A nanobody against a Halococcus MarR family transcriptional regulator

The starting design was a 122-residue nanobody that sat across helices of its target, a MarR family transcriptional regulator from Halococcus, with CDR3 reaching to a neighbouring strand and loop. All structures here were predicted, and the binding outcomes were computed from them rather than measured.

Target sequence: MSDVVELGVSLLANLDDDELDLATAIDRLETVTSDPHTTRTILDTAEKRGIIERADGRIRVRSGGFVRFERDVVTREGEFTCRRCGASITTGYFVQFDAGEHGPFGSSCIRKVIGRR

Starting nanobody, numbered sequentially along the chain: QVQLVESGGGSAQPGGSLRLSCAVSGSLTNLYSVGWFRQAPGKQRELVARIYSEGGSTNYADSVKGRFTISRDNGWNTVYLQSNSLKPEDSAVYYCNVIKFDPYSSDIDDYWGQGTQVTVSS

Here is the predicted structure of the unmutated complex.
């Protein structure tokens, strides 16, 4: 199992959403990988592990995980490109999963990626 | 099924331009995106440019921003990649890609062309 697949599964396992449409899930997974084969592998793996269920073009999140900003997010100063929107940023936000670090993001984009309202 | 045929590849000098075309046939119901990927020898396939059916937004690899432009006709029958200011690093096989999904199913379907070679002399 590749590190990219485990990172994507970790993202899905730690979404705040109870349910989201497939297109939204794919948009968030694009921050992990732009390759549709890898995206399908992430979804299949997460479903096989019981982290998500897929039905009717929707994804139901069955994991109880979520990101705690004070514990699971680190910030770094530098010159970064946000993985979600492509903007140039000087403060990068990185989520720490068991499978690895995911980022950088701007502060608003990290919230959108993890489903924080 | 979706069939994709690329054209417009070839040789260019550094700083030159090529316009790649992708002829798209078949059903495009539930289209998510069309795009271009590329693969150089010994490297992983990478996204070059993508245009989303919803909203028409685009996504470009950092390495091509400002130099490449993805576009399409109104019917999505032809997708273009205008590739300007070409560099030797842009040499690769370029693949047209379509991603579809059904809001009532849980599957992503991806379709690929056979590829067209772009070679930029060093």
């Amino acid at each position: 199992m590749s590190d990219v697949v485990e990172l994507g599964v970790s993202l899905l396992a730690n979404l705040d959403d109870d349910e989201l449409d497939l297109a939204t899930a794919i948009d968030r997974l694009e921050t992990v990988t732009s390759d549709p084969h890898t995206t399908r592998t992430i979804l299949d793996t997460a479903e096989k592990r019981g982290i998500i269920e897929r039905a009717d073009g929707r994804i139901r999140v069955r994991s109880g995980g979520f990101v705690r900003f004070e514990r699971d997010v680190v910030t770094r100063e530098g010159e970064f490109t946000c993985r979600r929107c492509g903007a140039s940023i000087t403060t990068g936000y990185f989520v720490q999963f068991d499978a690895g670090e995911h980022g950088p993001f701007g502060s608003s984009c990290i919230r959108k990626v993890i489903g924080r309202r | 099924q979706v069939q994709l045929v690329e054209s417009g590849g070839g040789s260019a000098q550094p700083g030159g331009s090529l316009r790649l075309s992708c002829a798209v046939s078949g059903s495009l119901t539930n289209l998510y995106s069309v795009g271009w990927f590329r693969q150089a020898p010994g490297k992983q396939r990478e996204l070059v440019a993508r245009i989303y059916s919803e909203g028409g937004s685009t996504n470009y690899a950092d390495s091509v921003k400002g130099r490449f432009t993805i576009s399409r006709d109104n019917g999505w029958n032809t997708v273009y990649l205008q590739s300007n200011s070409l560099k030797p690093e842009d040499s690769a096989v370029y693949y047209c890609n379509v991603i579809k999904f059904d809001p009532y199913s849980s599957d992503i379907d991806d379709y690929w062309g056979q590829g067209t070679q772009v070679t930029v002399s060093s």

The nanobody's Phe37, Ile99, Asp110 and Trp112 gathered around target Pro36. Its Tyr32, Arg50 and Tyr52 bonded to an acidic helical face formed by target Asp27 and Glu30. In CDR3, Phe101 and Ile108 covered the target's hydrophobic Leu22, Ala23 and Ile26, while Pro103 and Ser106 met the target stretch from Arg54 to Gly57. This design was the first lead.

1. P103L/D110E was predicted to render the binder far less sticky than the starting design. Binder Pro103 had shared a backbone hydrogen bond with target Gly57, and binder Asp110 a salt bridge with target Arg40. The variant could not be placed reliably. A looser loop or an overlong acidic side chain could have been responsible.

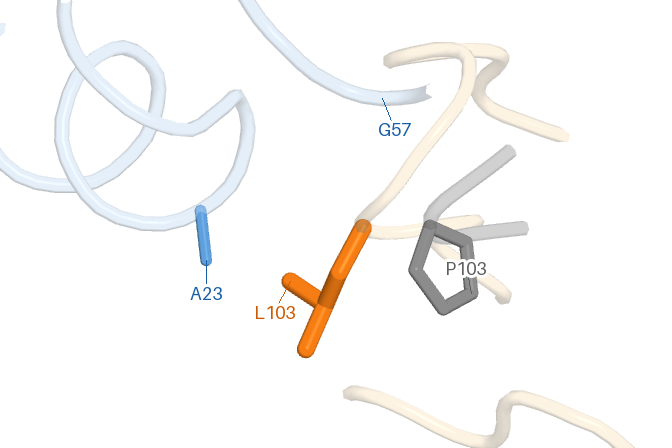
P103L laid onto the earlier pose near target Ala23 and Gly57, with the old side chain gray, the new one orange and target residues blue. Each close-up shows one of several predicted models, with close polar atoms joined by dashes; the discussion ignores those that don't recur across predictions.

2. P103K alone weakened predicted binding. In place of the backbone bond to target Gly57, the lysine lay against target Ala23 and Ile26 and paired with Asp27. The pose shifted, and although some contacts appeared, others went, including binder Tyr32 to target Asp27 and binder Arg45 to target Asp35. The new salt bridge apparently did not repay the rearrangement.

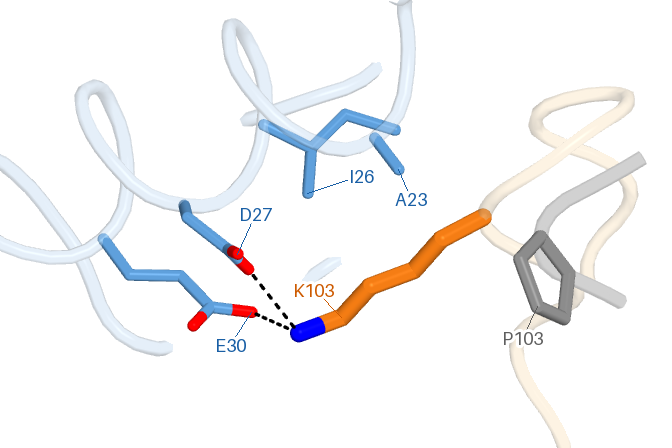
P103K with the old binder laid onto the new pose, beside target Ala23, Ile26, Asp27 and Glu30.

3. The computed outcome for I108L, against the current lead, was a large loss. Binder Ile108 had rested on target Ile26 and Thr39, and with leucine no dependable pose emerged. The two side chains differ only in branching, which suggests that shape mattered here beyond hydrophobicity.

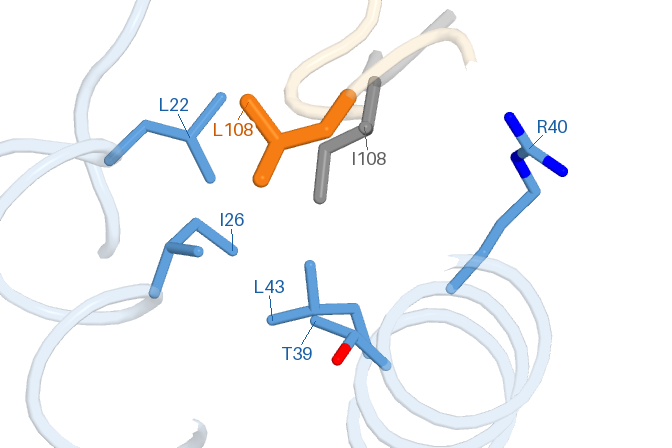
I108L laid onto the earlier pose, among target Leu22, Ile26, Thr39, Arg40 and Leu43.

4. I99L/F101A made the modelled binder much less sticky. Binder Ile99 had touched target Pro36, and binder Phe101 had covered target Leu22 and Ala23. The variant found no convincing placement. Alanine probably left that hydrophobic patch exposed, though the reshaped side chain at position 99 may also have contributed.

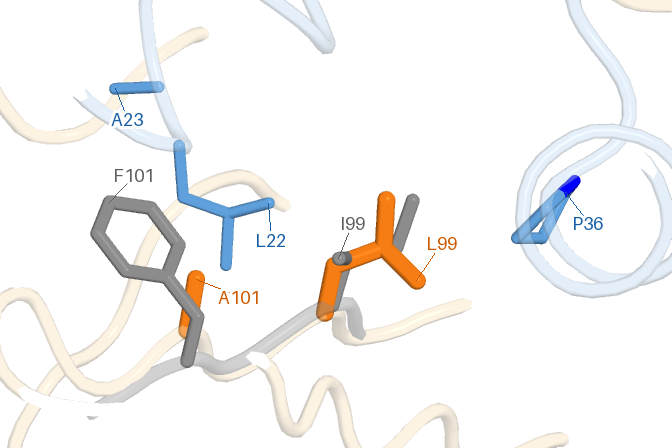
I99L/F101A laid onto the earlier pose, with target Leu22, Ala23 and Pro36.

5. I99F sharply weakened predicted binding. Isoleucine had fitted against target Pro36, whereas phenylalanine left the docking uncertain. With binder Phe37 and Trp112 already around that proline, there may have been no room for another ring.

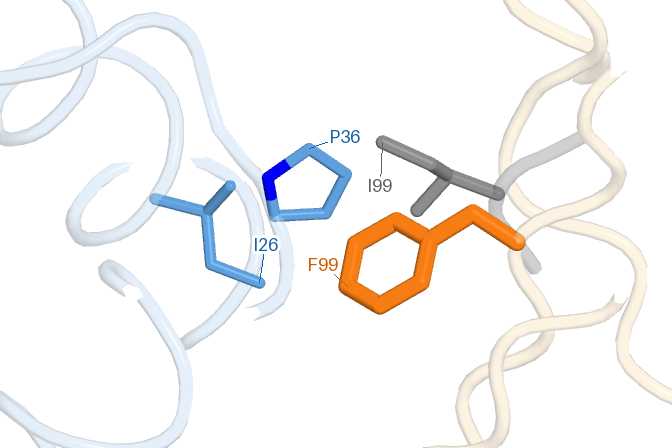
I99F beside target Ile26 and Pro36.

6. For Y52D, the predicted result relative to the current lead was a loss. Binder Tyr52 had leaned on target Glu30 and hydrogen-bonded to it, but aspartate made no lasting contact. A short, negative side chain was presumably a poor partner for this acidic face.

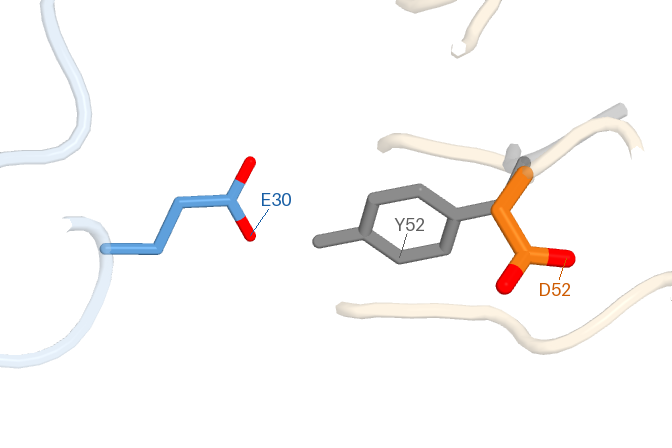
Y52D beside target Glu30.

7. N59S/S106W was predicted to leave the binder far less sticky. Binder Asn59 had held no steady contact, while binder Ser106 had lain against target Arg54 and bonded to the backbone of Ala55. No reliable pose remained. Tryptophan's bulk in that close polar fit is a plausible cause, but it was not tested alone.

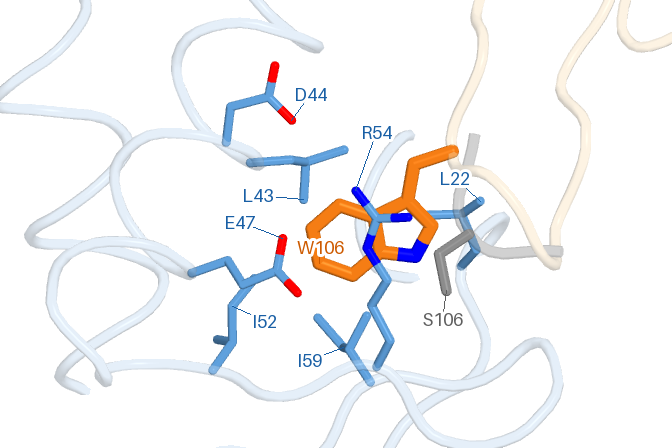
S106W among target Leu22, Leu43, Asp44, Glu47, Ile52, Arg54 and Ile59.

8. Y104G/D110Y greatly weakened computed binding. Binder Tyr104 had only grazed target Asp56 and Gly57, whereas binder Asp110 had touched target Pro36 and paired with Arg40. The variant's position was unresolved. Removing the charge would forfeit that salt bridge, and glycine may also have slackened CDR3.

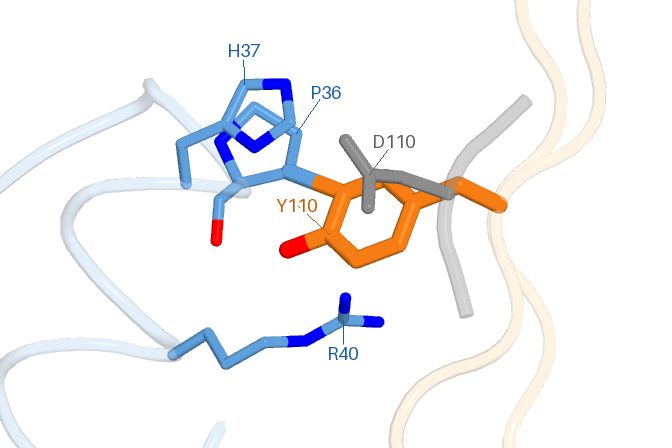
D110Y near target Pro36, His37 and Arg40.

9. The modelled outcome for R50Q/P103M, compared with the current lead, was a heavy loss. Binder Arg50 had formed a salt bridge with target Glu30 and a hydrogen bond to the backbone of Ser34, while binder Pro103 had bonded to target Gly57. No trustworthy complex emerged. Neutral glutamine cannot keep a salt bridge, though either substitution could have done the damage.

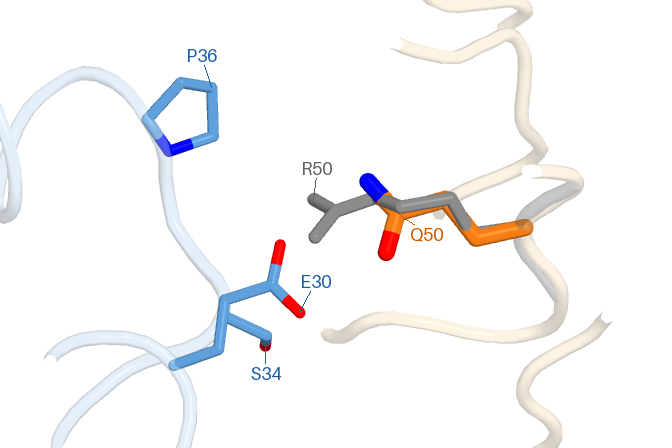
R50Q laid onto the earlier pose, with target Glu30, Ser34 and Pro36.

10. Y52R rendered the binder stickier in the prediction and became the current lead. Where tyrosine had hydrogen-bonded to target Glu30, arginine formed a salt bridge with target Asp27. The gain came although binder Phe37 let go of target Ser34, and binder Arg45 of target Asp35. Taken with the aspartate result, this suggests that position 52 benefited from a long, positive side chain facing the acidic helix.

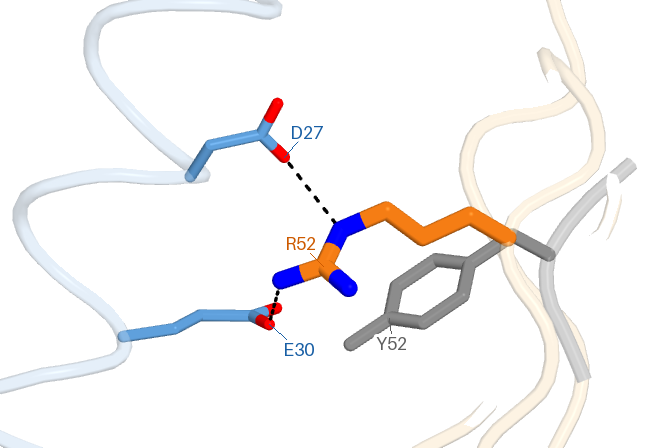
Y52R beside target Asp27 and Glu30.

11. F101I/P103K strengthened predicted binding, and both substitutions were carried forward with Y52R. Binder Ile101 kept the contacts with target Leu22 and Ala23, and Lys103, like the proline in this lead, only brushed target Asp56 and Gly57. Binder Ser106 gained a backbone hydrogen bond to target Arg54, so the loop may have settled better. P103K had hurt on its own, but positions 52 and 101 now both differed, so its effect may depend on context and neither new substitution can take sole credit.

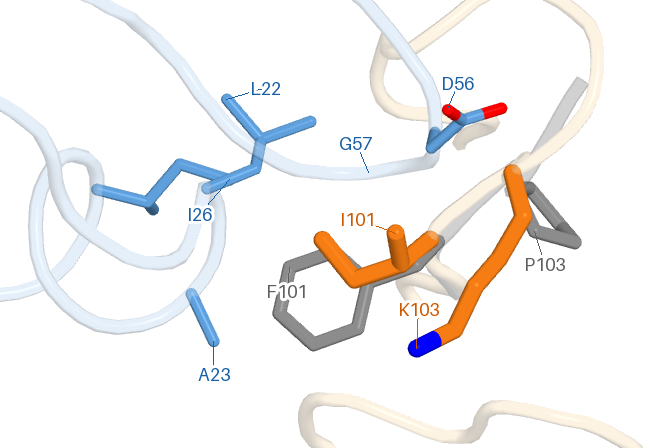
F101I/P103K with target Leu22, Ala23, Ile26, Asp56 and Gly57.

12. The computed outcome for Y32W/Y104E was a gain over the current lead, and both were kept. Binder Tyr32 had hydrogen-bonded to target Asp27 and Glu30. Tryptophan instead bonded to the backbone of target Ala23 while still covering Ala23, Ile26 and Asp27. Target Glu30 lost a salt bridge it had also been making with binder Arg52, but picked up a hydrogen bond from binder Asn59. Position 104 had no steady contact before or after, so the visible changes centred on the indole, though an effect of the added charge cannot be excluded.

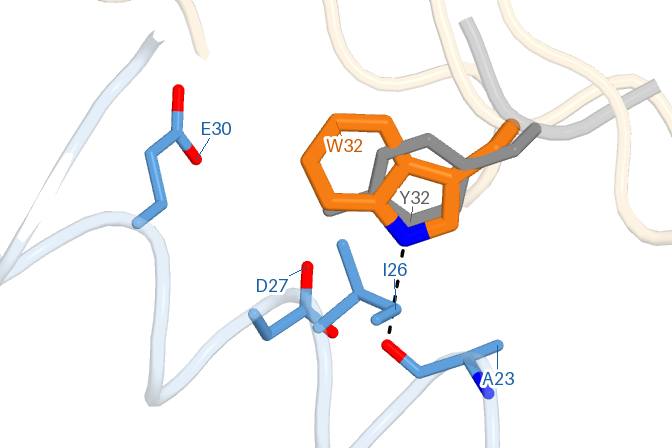
Y32W against target Ala23, Ile26, Asp27 and Glu30.

13. I99S/K103G made the binder far less sticky in the model. The serine still touched target Pro36, and the glycine kept the backbone bond to target Gly57. Elsewhere, binder Trp32 traded its bond to target Ala23 for one to Glu30, and binder Arg50 and Asn59 lost their hydrogen bonds to target Ser34 and Glu30, respectively. Poorer burial of the proline or a floppier loop may have unsettled the wider interface.

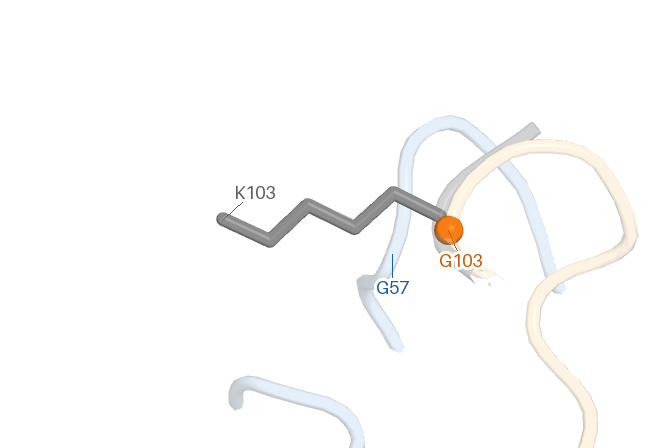
K103G beside target Gly57.

14. R50Y severely weakened predicted binding. Binder Arg50 had linked target Glu30 and the Ser34 backbone, and with tyrosine the nanobody had no well-defined placement. This single substitution points to arginine's charge and reach as important, since an aromatic hydrogen-bond donor could not stand in.

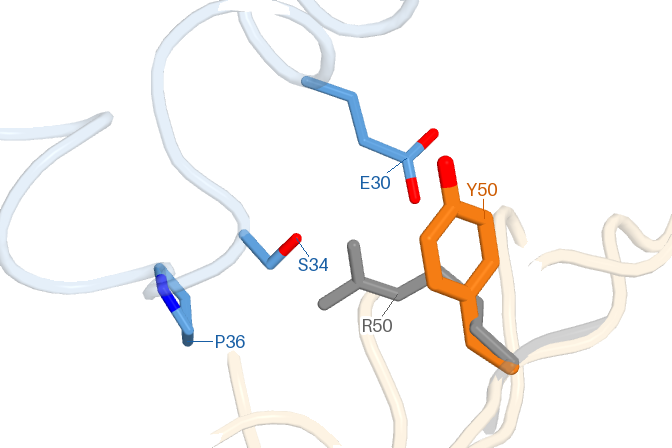
R50Y laid onto the earlier pose, with target Glu30, Ser34 and Pro36.

15. For K103R/I108V, the expected result against the current lead was a large loss. Binder Arg103 preserved the backbone bond to target Gly57 but no longer packed against it. Binder Val108 kept target Ile26 and its backbone bond to Arg40, yet lost isoleucine's contacts with target Pro36 and Thr39. That fits the sensitivity seen with I108L, although valine was not tested separately.

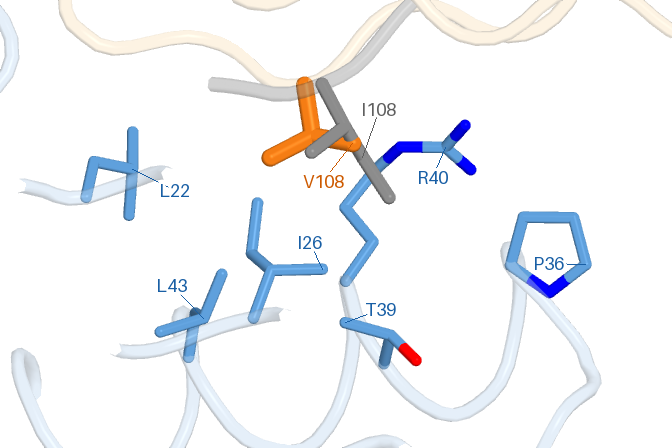
I108V among target Leu22, Ile26, Pro36, Thr39, Arg40 and Leu43.

16. R50L/D109A was predicted to render the binder much less sticky. No credible pose was found. Binder Asp109 had scarcely reached target Arg40, whereas leucine at position 50 could make neither of arginine's polar links to target Glu30 and Ser34. Given R50Y, losing the arginine seems the likelier cause.

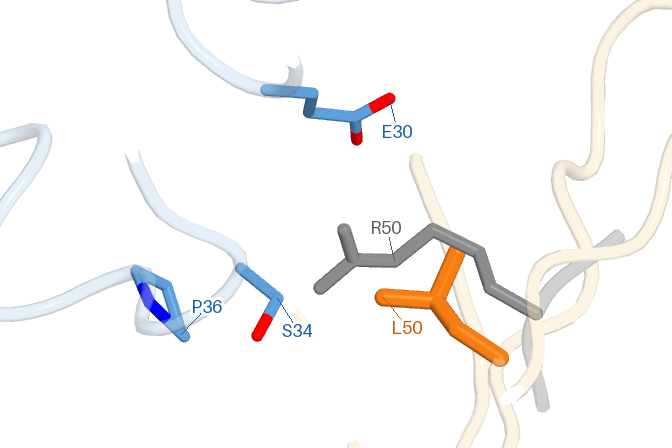
R50L near target Glu30, Ser34 and Pro36.

17. S106G/D107I greatly weakened modelled binding. In the current lead, binder Ser106 hydrogen-bonded to target Arg54, Asp56 and Gly57, and binder Asp107 paired with target Arg40 and Arg54 despite lying near Asp44. The variant could not be docked with confidence, plausibly because it removed both the hydroxyl and the carboxylate from this polar network.

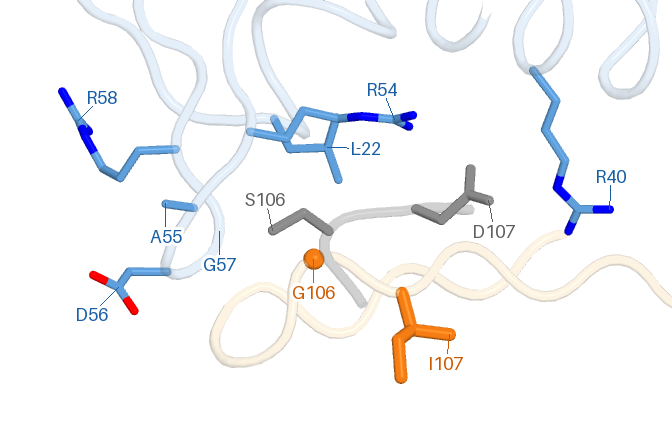
S106G/D107I laid onto the earlier pose, with target Leu22, Arg40 and Arg54 through Arg58.

The best design was variant 12, carrying Y32W/Y52R/F101I/P103K/Y104E. It was predicted to bind far better than the start, with a confidently modelled interface.

Final sequence: QVQLVESGGGSAQPGGSLRLSCAVSGSLTNLWSVGWFRQAPGKQRELVARIRSEGGSTNYADSVKGRFTISRDNGWNTVYLQSNSLKPEDSAVYYCNVIKIDKESSDIDDYWGQGTQVTVSS

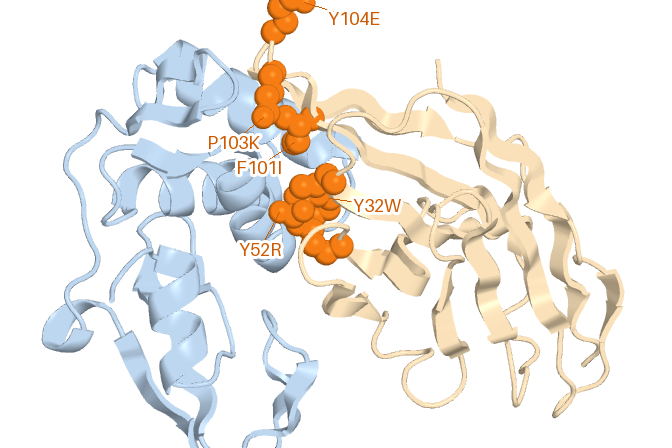
The whole final complex, with the target pale blue, the binder pale orange and the side chains that differ from the start as orange spheres.

The predictions favor positive charge and hydrogen-bond donors opposite target Asp27 and Glu30: arginine at binder positions 50 and 52, supported by Asn59. Over the target's Leu22, Ala23, Ile26 and Pro36, they favor closely fitted hydrophobic side chains, particularly isoleucine at binder positions 99 and 108, alongside framework Phe37 and Trp112. Binder Trp32 and Ile101 also suited this surface, though each arrived with a second substitution. Toward target Arg40 and the Arg54 to Gly57 stretch, they favor keeping the binder's small, polar Ser106 and acidic Asp107 and Asp110. They argue against replacing binder Arg50, putting an acid at 52, changing size or branching at 99 or 108, or stripping these polar groups from CDR3.